# Substitutions in a minibinder against an Asgard Mrr domain protein

The binder covers a largely hydrophobic patch of strands, bordered by helices and loops, on a restriction endonuclease type IV Mrr domain-containing protein from the Asgard group. All structures and effects on binding described here are computed with a model, and none is measured.

Target sequence: MVQRRSIVYLSTDNDDGNDLYQLAYSFFKEMGFEIKEQITLIGTSGKRYQFDMAIKTNFDDLEINEVLVKIINWKRAVGVDRLIRLERILNDLQNRKGLVISNSFSEPAIKFAKKHGLITYQREHLHPLSD

Starting minibinder, 89 residues: MSREERLEREREREIEEIAREYERLYRRAKKYPEAAKDLRMPFLVLFSEIANFQPKNPLDGNLEKIKRSIRRLRRGVERVEERERRRRQ

A model of the two together, with the target as the first chain:
């Protein structure tokens, strides 16, 4: 299992595709989150949904303790239509909290995310704060 | 300069000050990784709100939400620091 995952990362010839997942994983790990990878959840509709990660911590503030992460590694900006679909999925999962990572988002997508409580990160945001 | 441009520059200055405070709070919290572990999610969420803030958009609630979030985060960091100070005593 480990060898096949390593081979996939070593053999990729895309311009940064697999790198976005690794950047995100390293970012969350350095922030100290517990990470579960390749999560499959069943919604109230009975449909199955897959997320790249679930990140978790316990808060003194009870508002958010787990976030489902979807990585959309497109060269073009992610548009509002994809985020609408994700918001519907999260509603079917009893309004779970979502975080979307992409290389970029269109302005309408950012506006939609803010309105609906979706967390967005772009590639350039996946750097731990340095000294 | 128009009134809209003045208000935009004011909002831009405010978010930049918040971003600097965010960075200071993050560095303070990193000193106590176990004691501050419950602050990780607030830090994650607030960074996204700061990074995606648009000064040209006059959504007053968005900037005020960010202000409330940074104040809550500051209090959280202060609580961690106080607990760690007492533990050493």
């Amino acid at each position: 299992m480990v060898q096949r995952r390593s081979i996939v990362y070593l053999s990729t010839d895309n311009d940064d595709g697999n790198d976005l997942y690794q950047l995100a994983y390293s970012f969350f790990k350095e922030m100290g989150f517990e990470i579960k990878e390749q999560i499959t959840l069943i919604g109230t509709s009975g449909k199955r949904y897959q997320f790249d990660m679930a990140i978790k911590t316990n808060f003194d503030d009870l508002e958010i303790n787990e976030v489902l992460v979807k990585i959309i590694n497109w060269k073009r900006a992610v548009g509002v239509d994809r985020l609408i679909r994700l918001e519907r999925i999260l509603n079917d999962l009893q309004n779970r909290k979502g975080l979307v990572i992409s290389n970029s988002f269109s302005e309408p997508a950012i506006k939609f995310a803010k309105k609906h409580g979706l967390i967005t990160y772009q590639r350039e945001h996946l750097h731990p704060l340095s000294d | 300069m128009s009134r809209e441009e003045r208000l935009e520059r004011e909002r831009e200055r405010e978010i930049e000050e918040i971003a600097r405070e965010y960075e200071r709070l993050y560095r303070r919290a990193k000193k106590y990784p176990e004691a501050a572990k419950d602050l990780r999610m607030p830090f994650l969420v607030l960074f996204s709100e700061i990074a995606n803030f648009q000064p040209k958009n006059p959504l007053d609630g968005n900037l005020e939400k960010i202000k409330r979030s940074i104040r809550r985060l500051r209090r959280g960091v202060e609580r961690v620091e106080e607990r760690e100070r007492r533990r050493r005593q």

The binder's second helix supplies most of the starting interface. Its L44 sits among target F28, M31, F33, L99 and Y121, its M41 lies against target F33, I64, N65 and V67, and its S48 and N52 hydrogen-bond to target T120.

## Trial 1: F47A and R72E

Binder F47, in helix 2, rests against target Y121 and H125, while R72, in helix 3, has no lasting contact. The pair ranks far better than the start and becomes the current lead. A47 keeps only Y121, and binder Q54 gains target E107. The phenyl ring may have crowded the interface, although this trial cannot separate the two substitutions.

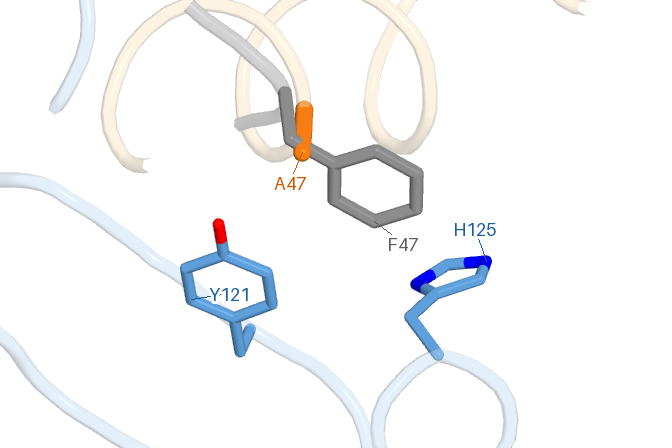
F47A, with the old side chain in gray, the new one in orange, and target Y121 and H125 in blue. Throughout, dashed lines are the polar contacts of just the one model drawn; some don't hold up in repeat predictions, and the text doesn't count them.

## Trial 2: R40Q

In helix 2, binder R40 hydrogen-bonds to the backbone of target M31 and G32 and touches G32, F33 and T57. Glutamine is expected to reduce affinity and is not kept. Q40 retains both backbone bonds and adds one to T57, but binder E23, Y26 and V45 lose contacts with target L129, M31 and I119, respectively. The shorter, uncharged side chain may alter how the binder sits.

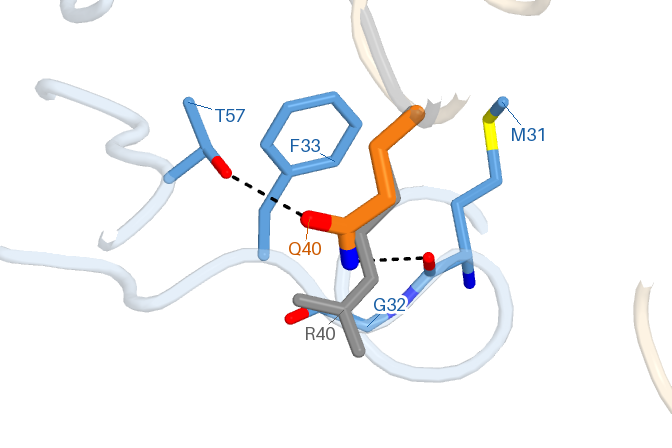
R40Q beside target M31, G32, F33 and T57.

## Trial 3: Y26W and N57Y

Binder Y26, in helix 1, lies on target M31 and L129, and loop residue N57 has no stable partner. The variant ranks worse, so the current lead stands. W26 keeps the same neighbors, Y57 grazes target K111, and binder L59 and N62 gain contacts around target K114. These contacts do not explain the decline.

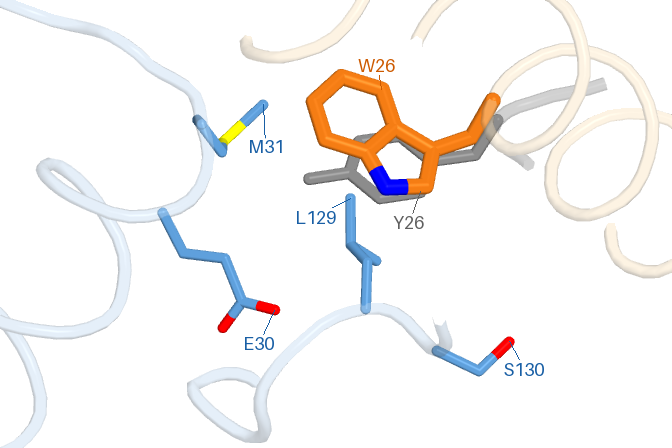
Y26W with target E30, M31, L129 and S130.

## Trial 4: R40A, L44R and V45F

Along binder helix 2, R40 bonds to the target backbone, L44 fills the hydrophobic cluster around target F28 and Y121, and V45 touches target I119. By the model, this variant is far less likely to bind, and it is dropped. It cannot be placed reliably on the target. Burying a charge at position 44 is a plausible cause, though the other substitutions may contribute.

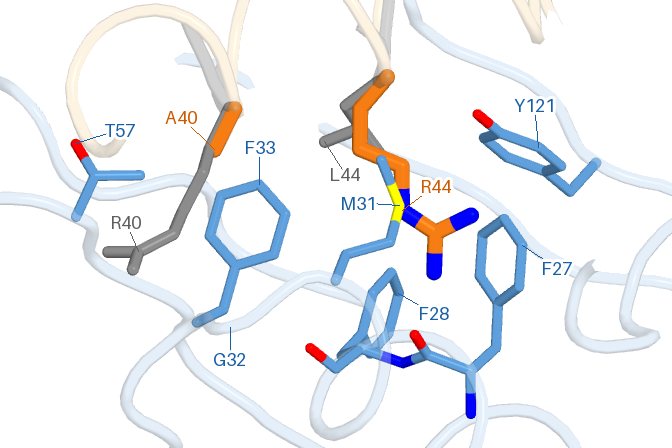
L44R and R40A, laid onto the earlier design's pose, with target F27, F28, M31, G32, F33, T57 and Y121.

## Trial 5: L44E and A51H

Glutamate replaces binder L44 in the same cluster, and histidine replaces A51, which meets target H125 farther along helix 2. The result ranks far worse and is discarded. Again the model finds no dependable binding arrangement. Together with trial 4, this suggests that the nonpolar pocket rejects either charge, although neither trial changes L44 alone.

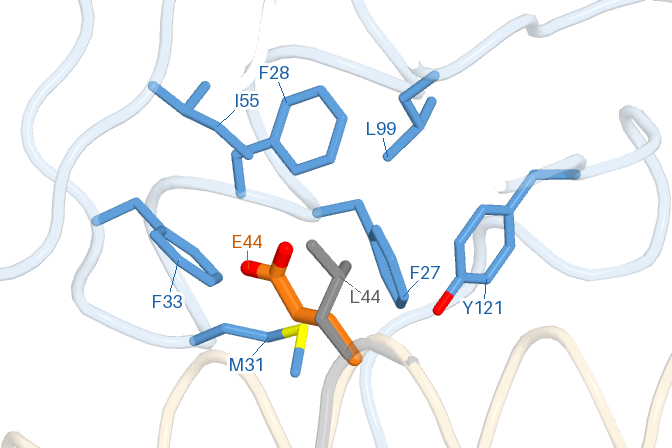
L44E, laid onto the earlier design's pose, with target F27, F28, M31, F33, I55, L99 and Y121.

## Trial 6: A47G

Binder A47 touches target Y121. Removing its methyl group is expected to enhance affinity, and this variant becomes the current lead. G47 only brushes Y121, while binder R40 loses its bond to target M31 and Q54 loosens from target E107. No added contact accounts for the gain, but the progression from phenylalanine through alanine to glycine suggests that helix 2 settles best with little bulk here.

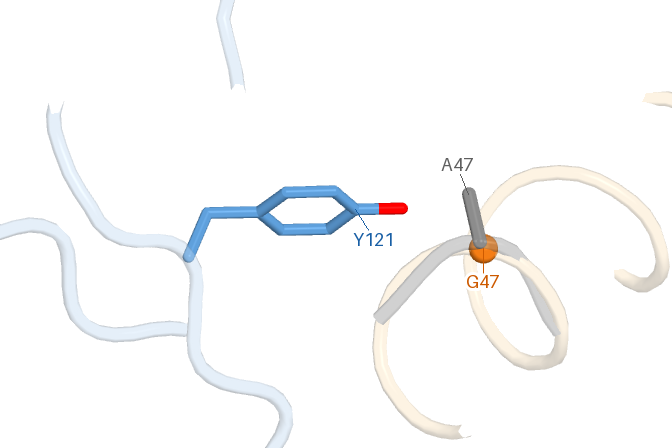
A47G next to target Y121.

## Trial 7: D38G, Q54N and N62E

Binder D38, in helix 2, lies against target F59. Loop residue Q54 skims target E107, I110 and K114, and N62, in helix 3, also skims K114. The combination ranks better and is carried forward as the current lead.

E62 forms a salt bridge with K114, whereas G38 and N54 make only marginal contact. Binder K37 gains a hydrogen bond to the backbone of target N58, and binder L59 reaches target K111. Both the new charge pair and the removal of an acid from beside an aromatic ring could help, but their shares are unresolved.

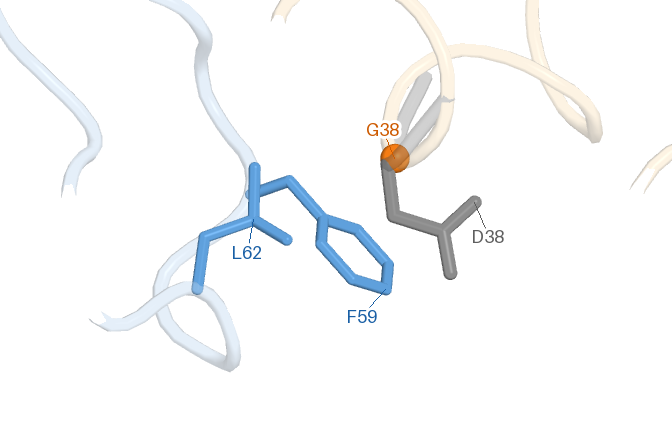
D38G near target F59 and L62.

## Trial 8: R40L, V45L and E62K

Binder R40 bonds to the backbone of target G32, V45 contacts target I119, and E62 pairs with target K114. Changing all three is expected to reduce affinity sharply, and the current lead stays. Both leucines preserve packing, but the G32 bond and the K114 bridge disappear, as do binder K30's bridge to target E30 and K37's contacts with target N58. Lost polar interactions, along with a lysine facing a lysine, probably contribute.

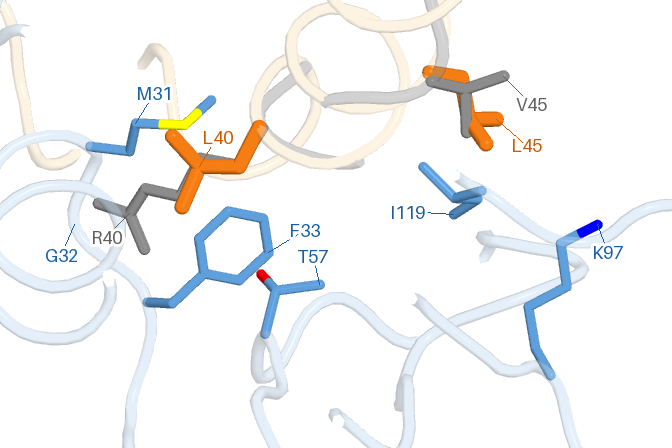
R40L and V45L with target M31, G32, F33, T57, K97 and I119.

## Trial 9: A51G and R79E

Binder A51 rests on target H125, and R79, in helix 3, makes no persistent contact. The ranking is essentially unchanged, and neither substitution is adopted. G51 scarcely reaches H125, and binder V45 loses target I119, suggesting that these small contacts add little.

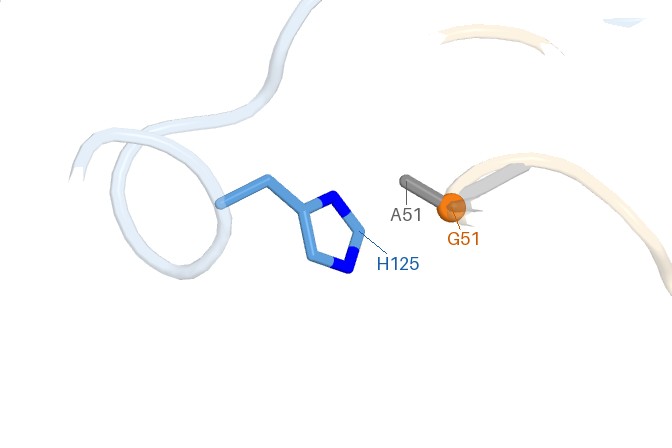
A51G beside target H125.

## Trial 10: Y26F, S48A and L59E

Binder Y26 and S48 hydrogen-bond to the backbone of target E30 and T120, respectively, and loop residue L59 lies across target K111, K114 and K115. By the model, the variant is about as likely to bind as the current lead, which remains. Both hydroxyl bonds go, but F26 and A48 keep their packing, while E59 only grazes K111 and K114. An acid placed near lysines does not necessarily form a salt bridge.

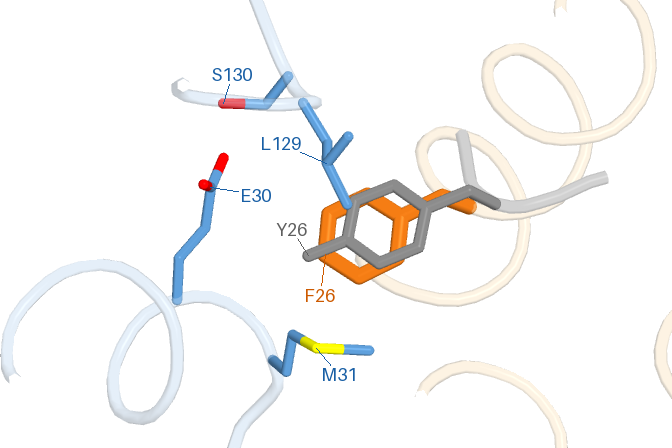
Y26F with target E30, M31, L129 and S130.

## Trial 11: G38S

Binder G38 makes glancing contact with target F59 and L62. Serine ranks about the same and is not retained. S38 sits against F59, and binder K30 gains a bond to the backbone of target E30 as K37 loses its bond to target N58. These changes may offset each other.

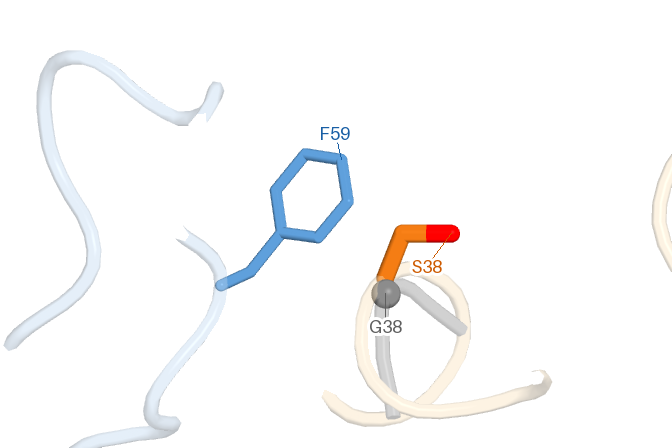
G38S next to target F59.

## Trial 12: Y26F

This single substitution removes the hydroxyl from binder Y26, which bonds to target E30 and lies on M31 and L129. Predicted affinity holds steady, leaving the current lead in place. F26 touches all three residues, and binder R27 gains target S130. The hydroxyl therefore appears dispensable.

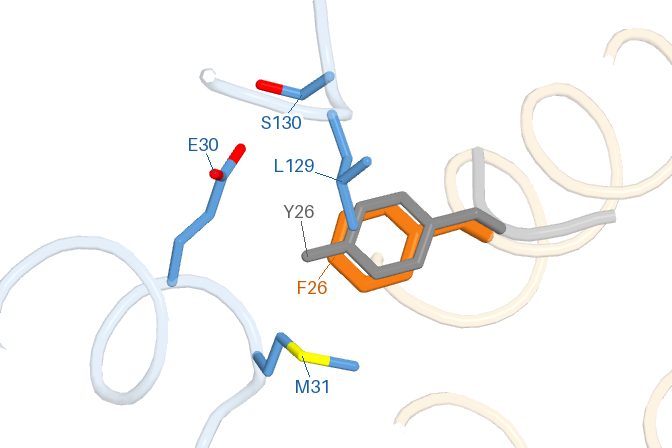
Y26F among target E30, M31, L129 and S130.

## Trial 13: S48G

Binder S48 bonds to target T120 through its side chain and to Y121 through its backbone, and it also leans on Y121. Glycine ranks level with the current lead and does not replace it. Only the backbone bond to Y121 survives at this position. That bond needs no side chain, which may be why both glycine and alanine are tolerated.

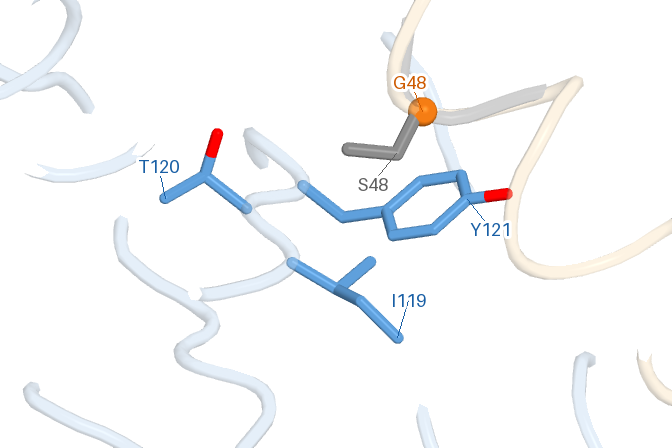
S48G with target I119, T120 and Y121.

## Trial 14: S48G, S69A and R83E

Binder S48, facing target T120 and Y121, now changes along with S69 and R83, helix 3 residues without regular target contacts. Little change in affinity is expected, and the current lead is kept. G48 again holds its backbone bond, and binder N52 loses target I110, as it does in trial 13. A69 and E83 remain out of contact, which probably explains their lack of effect.

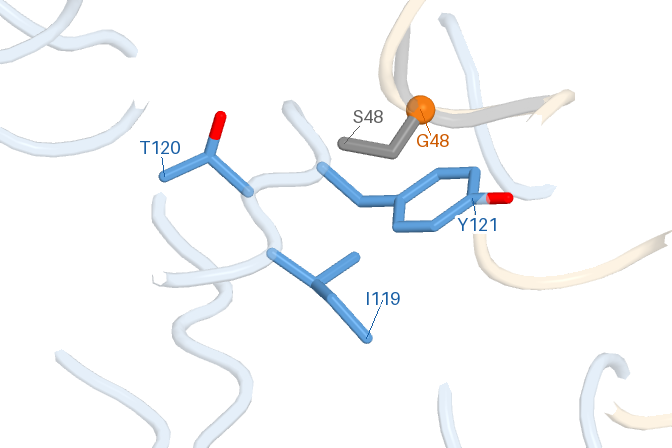
S48G alongside target I119, T120 and Y121.

## Trial 15: E23F, F43W and E62N

Binder E23, in helix 1, just reaches target L129; F43, in helix 2, brushes target M31 and Y121; and E62 bridges to target K114. This set ranks far worse and is rejected. F23 settles on L129, but binder Y22 loses that contact, and W43 remains marginal. The bridge from position 62 vanishes and binder L59 leaves target K111 and K114, although binder D60 now pairs with K114. Added aromatic bulk, the loss of E62, or both may be responsible.

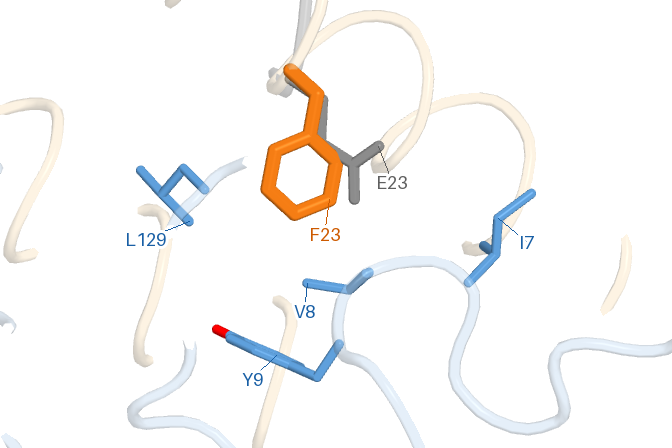
E23F with target I7, V8, Y9 and L129.

## Trial 16: R24E, Y26F and S48A

Binder R24, in helix 1, has no consistent contact, while Y26 and S48 bond to the target backbone at E30 and T120. The model finds binding about equally likely, so the current lead stands. E24 makes no lasting contact either, F26 and A48 keep their packing, and binder V45 loses target I119. This again suggests that neither hydroxyl is needed.

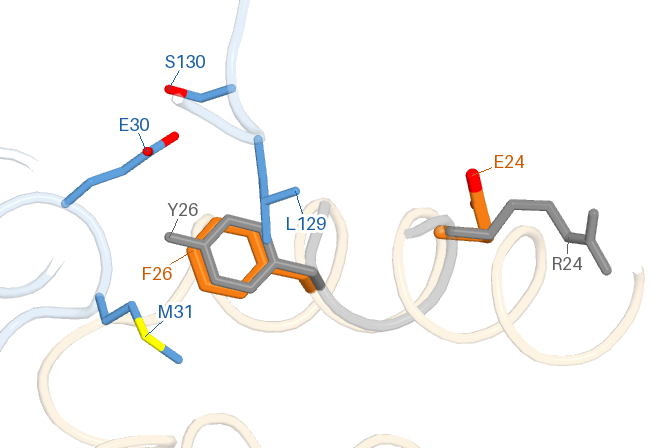
Y26F and R24E with target E30, M31, L129 and S130.

## Final design: D38G, F47G, Q54N, N62E and R72E

The best design overall comes from trial 7 and builds on trials 1 and 6. It ranks far better than the start, and its interface is predicted with confidence.

Final sequence: MSREERLEREREREIEEIAREYERLYRRAKKYPEAAKGLRMPFLVLGSEIANFNPKNPLDGELEKIKRSIRELRRGVERVEERERRRRQ

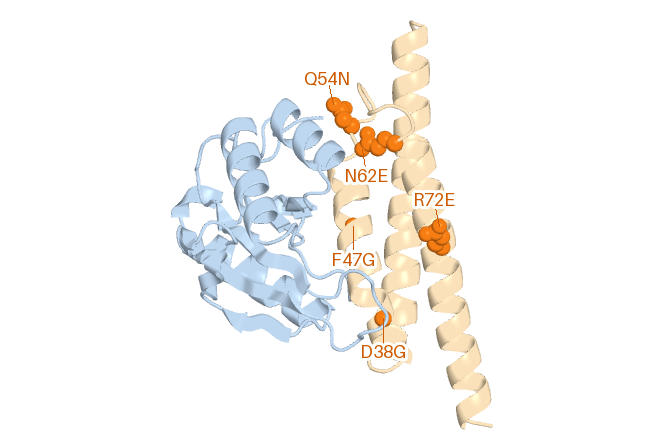
The final complex, with the target in pale blue, the binder in pale orange and side chains that differ from the start as orange spheres.

## What this target wants from a binder

The predictions favor a helix that presents nonpolar L44 to the pocket formed by target F28, M31, F33, L99 and Y121. Binder M41 extends this packing and N52 hydrogen-bonds to target T120, although neither is varied here. Single substitutions support arginine over glutamine at binder position 40 and glycine over alanine at 47. At the edges, the favored design has a glutamate at 62 facing target K114, and tyrosine or phenylalanine serves equally at 26. Binder positions 38, 48 and 51 tolerate the small residues tried.

The features to avoid come from combined substitutions and are therefore less certain. The predictions disfavor variants with a charge at binder position 44, a nonpolar residue at 40, loss of the acid at 62, or bulkier aromatic side chains at 23, 26, 43 and 47.